Interviewer: A binder has to cover greasy side chains while also satisfying the charged ones beside them. That is the problem on the ethyl tert-butyl ether degradation protein EthD, from Chitinophagaceae, and our starting point is a 64-residue minibinder.

Target sequence: MYKVTVLYEHPTDPDAFEKHFKEHHLPLAQAMARMSRIEITRFETSADGGKPAYYRMAEIFFTSKQVMEETMGSPEGQATINDLHNLTTTGVKILLGNVE

Starting binder: QPFSAEERVNKVADRLAEKMPPEQAENVMEYLRGSESREQFERRLRIMLGFAGVPYEDVGDALQ

In silico complex, binder last:
């Protein structure tokens, strides 16, 4: 299994982020038919009790690296990736890897 | 005309260097070098440019 992890930095306007995420971004992500599943996390706290380094995380799962590349390179995948830049102005970190 | 990932990397290298920091451009080129076909190369390029927020045509037109 292969995974794309998106870590969202804290937005300047969390309400605007949440609205766009639910109404626009998630529907685009769900249109990627070859995605196995998506898991969404809202971070509450860090281990030291302080503000977490990231606001939210999306984990998108694929059966293989090849399926990930075919899906993310498709029109539906590209629409989802491109919408990241509409969703956030404070940035994201994107990590790709095998699930062991 | 066999597929050559290195030939295609050479075509996009200057454009990548204009659009992203040197370390990021080098990492993208290394990912592209692993491509086994023209289709896989272009998919990988679309993915990495998408993540960087760079329009595909700003780089991919060098492959024309």
């Amino acid at each position: 299994m292969y995974k794309v992890t998106v870590l969202y930095e804290h937005p300047t306007d969390p309400d605007a982020f949440e609205k766009h995420f639910k109404e626009h971004h998630l529907p685009l992500a769900q249109a990627m038919a070859r995605m196995s599943r998506i898991e969404i996390t809202r971070f509450e706290t860090s281990a030291d009790g302080g503000k977490p380094a990231y606001y939210r995380m999306a984990e998108i799962f694929f059966t293989s690296k090849q399926v990930m590349e075919e899906t993310m390179g498709s029109p539906e995948g590209q629409a989802t990736i491109n919408d990241l830049h509409n969703l956030t102005t404070t940035g994201v970190k994107i990590l790709l890897g095998n699930v062991e | 005309q066999p597929f050559s990932a290195e030939e295609r990397v050479n075509k996009v290298a200057d454009r990548l260097a204009e659009k992203m920091p040197p370390e990021q451009a080098e990492n993208v080129m290394e990912y592209l070098r692993g491509s086994e076909s023209r289709e896989q190369f272009e998919r990988r390029l679309r993915i990495m440019l998408g993540f960087a927020g760079v329009p595909y045509e700003d780089v991919g037109d060098a492959l024309q």

How do they meet?

Designer: Every structure and outcome here is a computed prediction, not a measurement. The binder mainly uses its third helix. Its R43 and R44 lie against the target's acidic E69, I47 spans target E69, M72 and G73, and F51 rests on target M72, I81, I94 and L96. From the second helix, binder Y31 hydrogen-bonds to E69.

Interviewer: Each step mutates the running best binder. Would you label R43Y+I47S a gain, a loss or neutral?

Designer: A large predicted loss, with no reliable pose. Tyrosine removes the positive charge beside target E69 and E70, and serine offers little to cover M72. Either could be responsible.

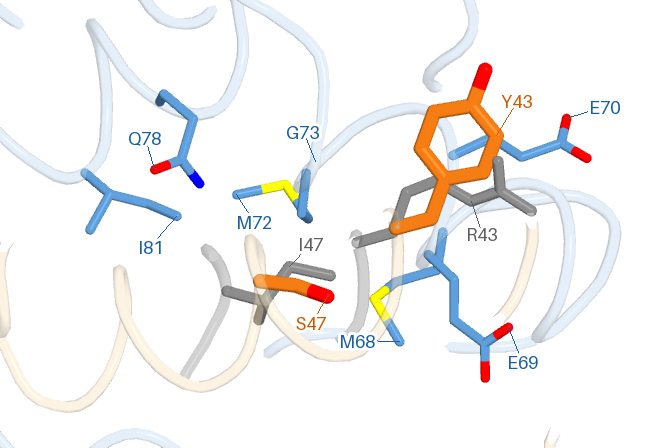
R43Y+I47S near target E69, E70 and M72, with old side chains gray, new ones orange and target residues blue. These views use one predicted model apiece and draw its polar contacts as dashes; a bond that most other predictions lack is treated as absent in the text.

Interviewer: If Q40Y+F51M were made, would binding suffer?

Designer: Yes, badly, in the prediction, and the binder's placement becomes uncertain. Q40 only grazed target E69, whereas F51 covered the hydrophobic patch. Flexible methionine may be a poor substitute for a broad ring.

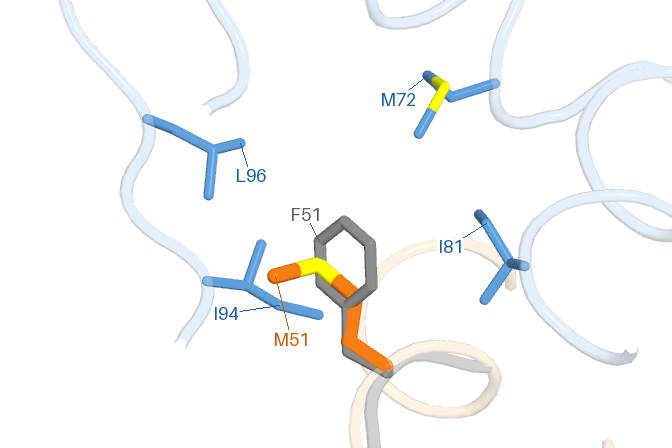
F51M overlaid on the earlier pose, beside target M72, I81, I94 and L96.

Interviewer: Give me a call on R44A+R46K: keep, cut or indifferent?

Designer: Keep; predicted binding improves, making this the running best. Alanine gives up a salt bridge to target E69 but also removes a positive charge close to target K65. K46 lies against target Q78, replacing a backbone hydrogen bond, and binder Y31 gains contact with target K65 and L96. Neither mutation can be credited alone.

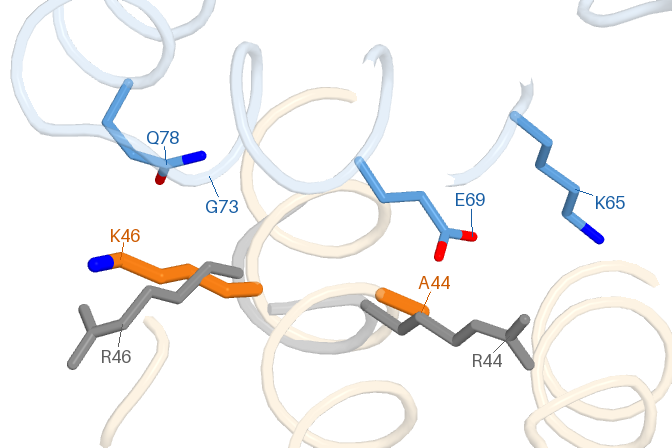
R44A+R46K with target K65, E69 and Q78.

Interviewer: Say we engineer M48L+F51W into that binder. Gain, loss or no real change?

Designer: A predicted loss. Tryptophan keeps the phenylalanine's partners and reaches target V4 too, while neither side chain at 48 makes steady contact. However, binder G53 loses its backbone hydrogen bond to target H85, which may offset the extra coverage.

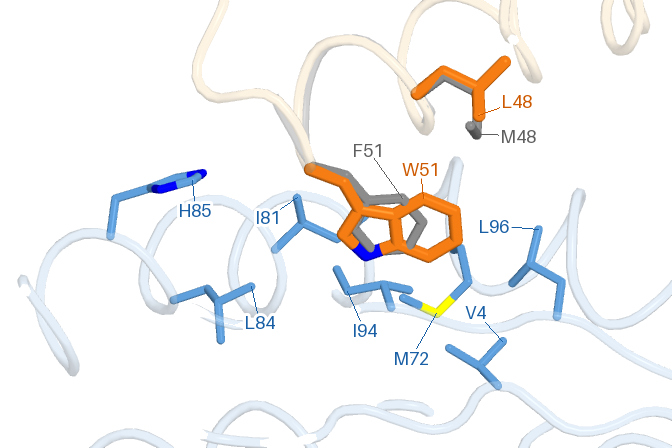
M48L+F51W with target V4, M72, H85 and L96.

Interviewer: How would you describe the impact of F51W+Y56F?

Designer: Strongly negative, by prediction. W51 reaches target V4 but leaves M72. Position 56, in the binder's fourth helix, has no lasting target contact either way, so the contacts hardly explain a drop this large.

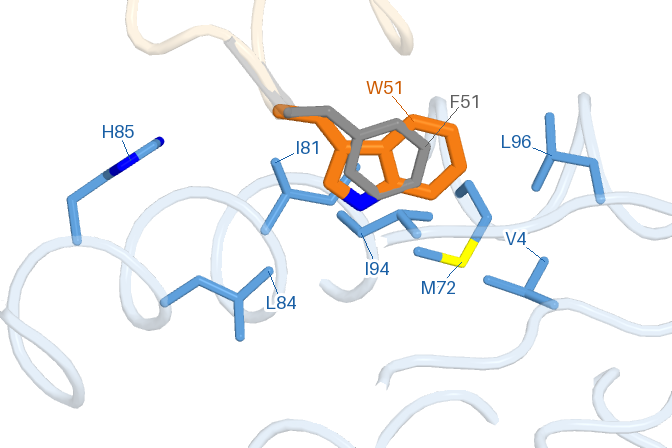
F51W among target V4, M72, I81 and I94.

Interviewer: Is R43K+G53S a gain, a loss or neutral?

Designer: A large computed loss. S53, in the loop after the third helix, both hydrogen-bonds to and rests against target H85. But K43 only brushes target E69 and E70, where arginine packed. Positive charge alone may not replace arginine's longer reach and flat tip.

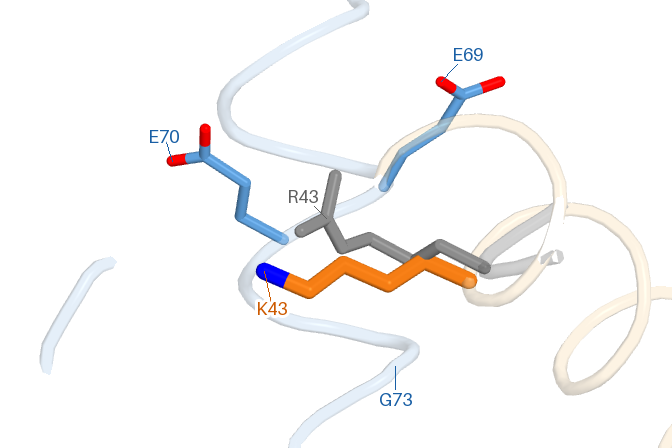
R43K beside target E69, E70 and G73.

Interviewer: Would binding suffer with K46Q+G53S?

Designer: Yes, it is predicted to suffer greatly, and no dependable pose emerges. Glutamine takes away the charge of the lysine that lay on target Q78. Serine at 53 has now featured in two losses, though never by itself.

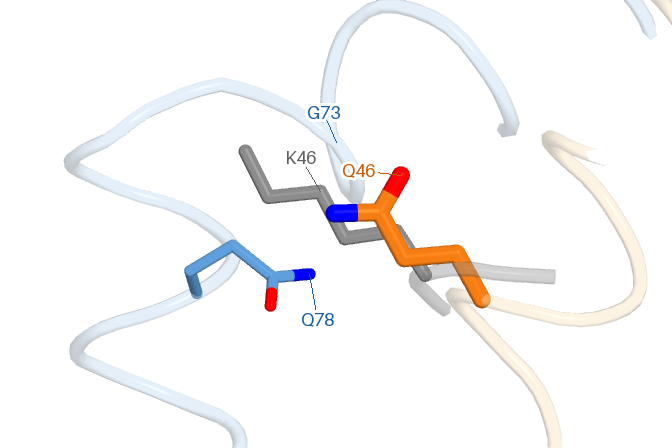
K46Q near target G73 and Q78.

Interviewer: Keep, cut or indifferent on N27D+F51W?

Designer: Keep; modelled binding improves, and this becomes the running best. W51 trades target M72 for V4 and retains I81, I94 and L96, just as it did alongside Y56F. Position 27, in the second helix, stays off the target. The contacts don't explain the reversal, but the accompanying mutation appears to matter.

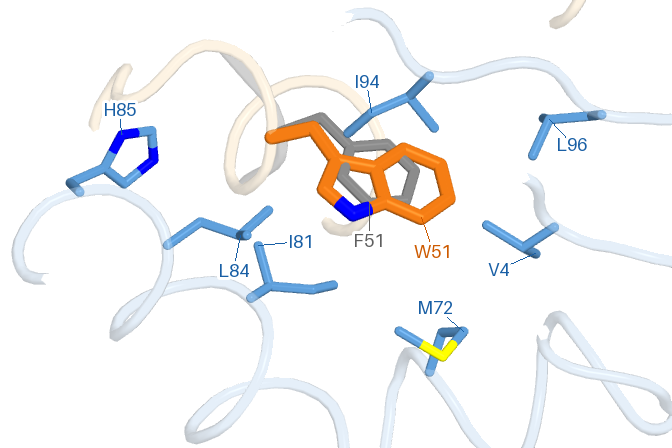
F51W with target V4, I81, I94 and L96.

Interviewer: Say we put in R43Y+K46N+I47L+M48F. Gain, loss or no real change?

Designer: A large predicted loss, without a trustworthy pose. The third helix loses two positive charges, the residue covering target M72 changes shape, and a ring arrives where M48 skimmed target L96. Too much changes to single out a cause.

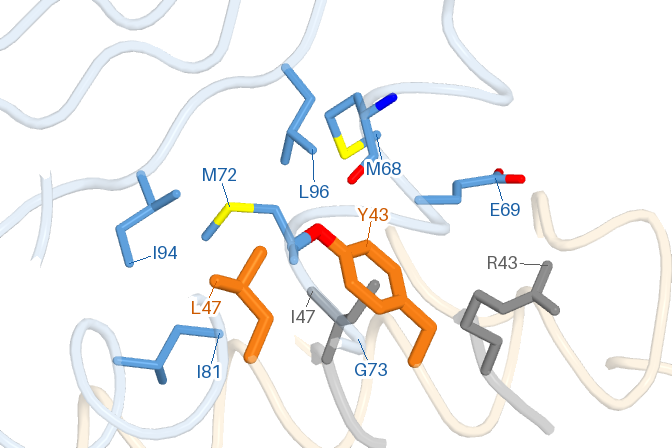
R43Y and I47L near target E69, M72 and G73.

Interviewer: What is the impact of R43Y+K46V?

Designer: Very negative, most likely; the prediction again cannot settle on a placement. Binder I47 is untouched this time, so disturbing the contacts with target E69, E70 and Q78 may be enough. Valine is also a poorer helix former than lysine.

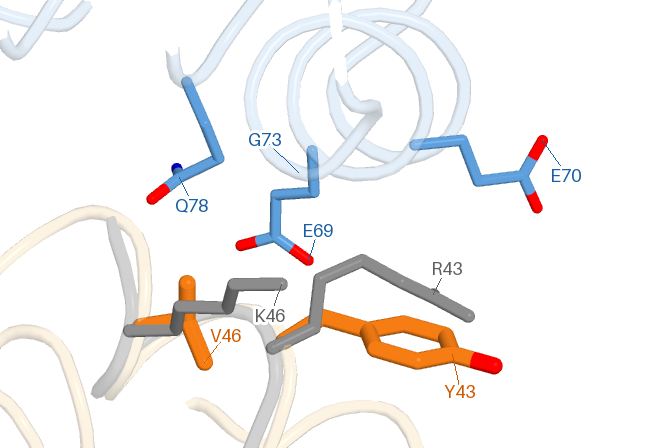
R43Y+K46V superimposed on the earlier pose, with target E69, E70 and Q78.

Interviewer: How would you label R43D+G50W?

Designer: A large predicted loss, with the pose unresolved. Aspartate would face target E69 and E70 with their own charge. G50 brought its backbone close enough to hydrogen-bond to target H85, and a tryptophan there may not fit.

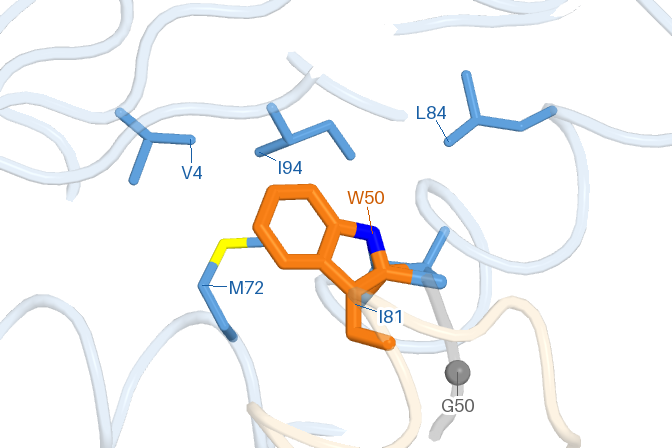
G50W near target M72, I81 and L84.

Interviewer: Would R43K+A44H+I47R+W51M hurt binding?

Designer: Yes, severely, according to the prediction, which finds no convincing pose. Both positions beside target E69 change, I47R brings a charge toward nonpolar M72, and W51M removes the ring from the hydrophobic patch. Those last two plausibly weaken the greasy center of the interface.

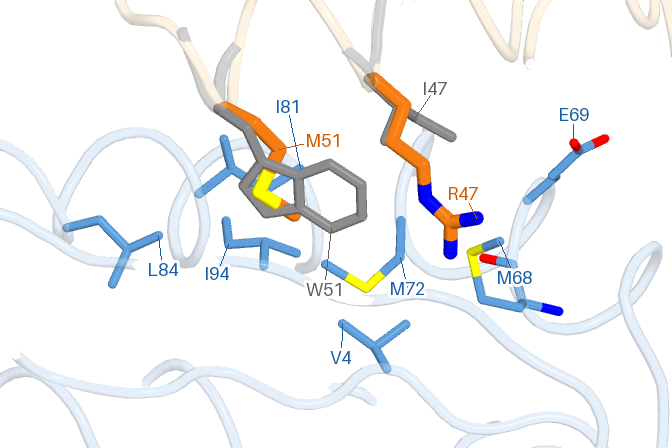
I47R and W51M placed on the earlier pose, with target V4, M72, I81 and I94.

Interviewer: Your call on Y31K+M48K?

Designer: Cut; predicted binding worsens sharply and the docking becomes uncertain. Binder Y31 did two jobs, packing against target K65 and L96 and hydrogen-bonding to E69. Lysine could pair with E69, but it has no ring and might be repelled by K65. K48 adds a charge near greasy L96.

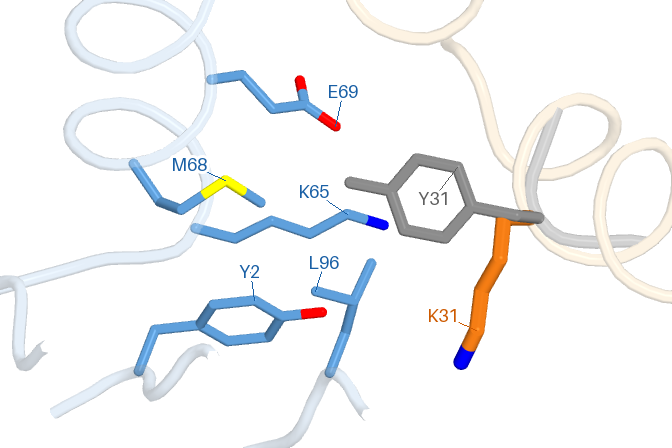
Y31K mapped onto the earlier pose, beside target K65, E69 and L96.

Interviewer: Suppose we make R43T+A52I. Gain, loss or no real change?

Designer: A large computed loss. The shorter, neutral threonine still meets target E69 but no longer E70. I52 just skims target H85, as alanine did, and binder G53 loses its hydrogen bond to that histidine. Both ends of the contact surface seem to loosen.

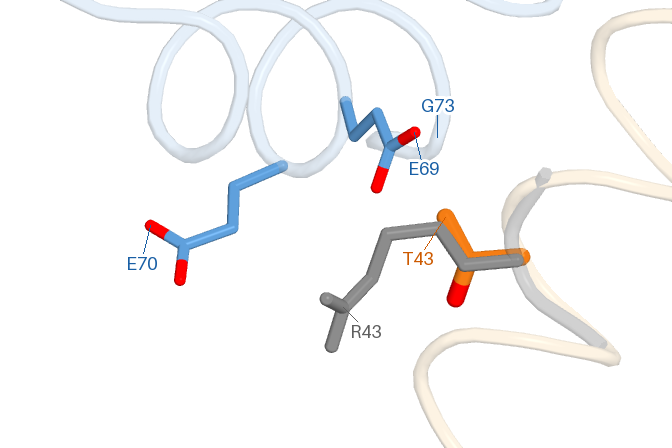
R43T with target E69, E70 and G73.

Interviewer: How would you describe the effect of I47F+A52N?

Designer: Heavily negative in the prediction, with no credible pose. I47 sat against target G73, where the helices can approach closely, so a phenyl ring may crowd the fit. Asparagine, replacing an alanine that grazed target H85, could also destabilize the helix.

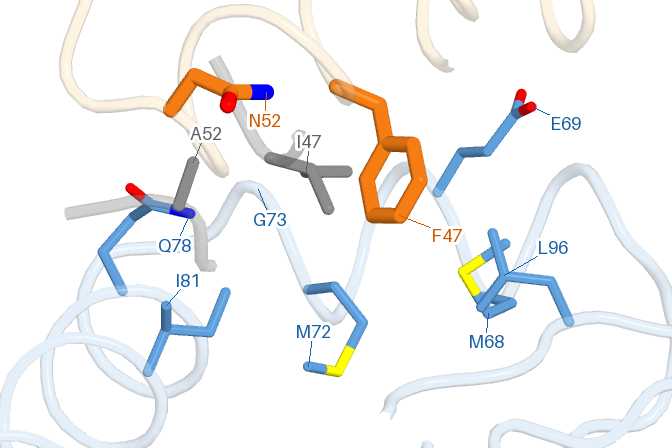
I47F+A52N with target E69, M72, G73 and I81.

Interviewer: Gain, loss or neutral for A44R+M48L+G53Q+D61A?

Designer: A predicted gain, and the new running best. R44 restores the salt bridge to target E69, despite nearby K65. Q53 packs against target H85 in place of glycine's backbone hydrogen bond. Binder W51 now covers M72 as well as V4, and Y31 adds packing on E69. L48 and A61 make no steady contact, and hydrogen bonds from binder Q40 to E69 and G50 to H85 disappear. Better packing may outweigh those losses, but no mutation is isolated.

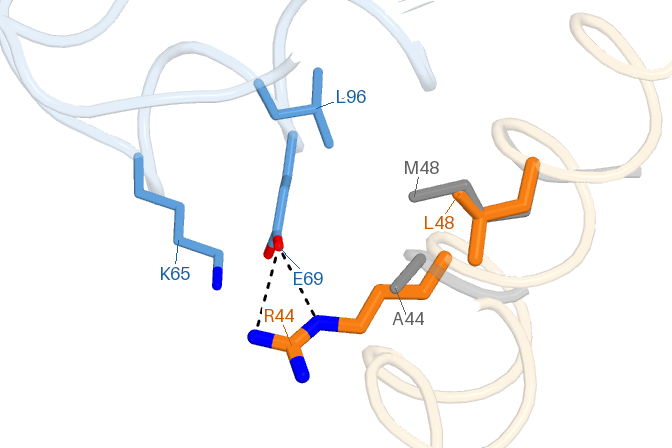
A44R+M48L near target K65, E69 and L96.

Interviewer: Would binding suffer with Y31Q+R44M+K46R+Q53I?

Designer: Yes, the predicted drop is large. Q31 loses the tyrosine's contacts with target K65, E69 and L96. M44 touches E69 but cannot form a salt bridge. Position 46 only brushes target Q78 before and after. I53 reaches target L84 as well as H85, apparently too little to compensate.

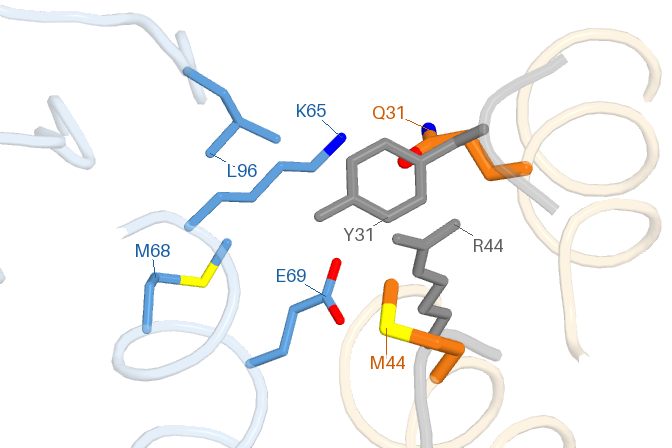
Y31Q and R44M with target K65, E69 and L96.

Interviewer: Which design comes out best overall?

Designer: The one from the A44R+M48L+G53Q+D61A step. It differs from the start by N27D+R46K+M48L+F51W+G53Q+D61A, with R44 back in place. It is predicted to bind far better than the start, through a confidently modelled interface.

Final binder: QPFSAEERVNKVADRLAEKMPPEQAEDVMEYLRGSESREQFERRLKILLGWAQVPYEDVGAALQ

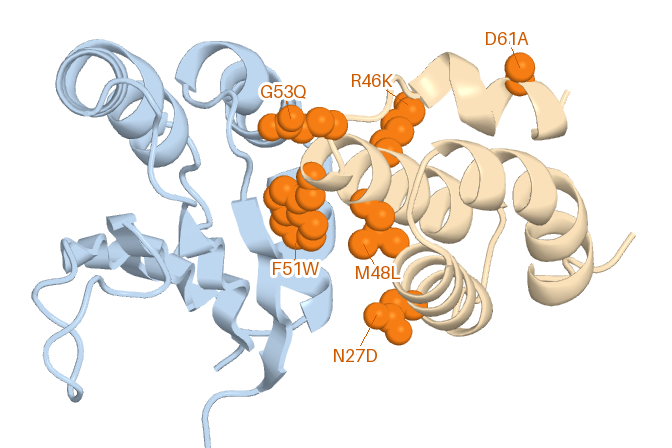
The final complex, with the target pale blue, the binder pale orange and side chains that differ from the start as orange spheres.

Interviewer: What does this target want from a binder?

Designer: The predictions favor an aromatic at binder 51 over target V4, M72, I81, I94 and L96, with tryptophan succeeding only in some combinations. They favor isoleucine at 47 against M72 and G73, arginine at 43 across E69 and E70, and tyrosine at 31, whose ring packs while its hydroxyl can engage E69. Arginine at 44 supplies a salt bridge, though alanine also appears in an improved design, and glutamine at 53 can rest on H85.

They argue against replacing Y31, R43 or I47, against methionine at 51, and more tentatively against bulk at 50 or 52. Every step combines mutations, so these preferences are inferences from patterns rather than proof about any single residue.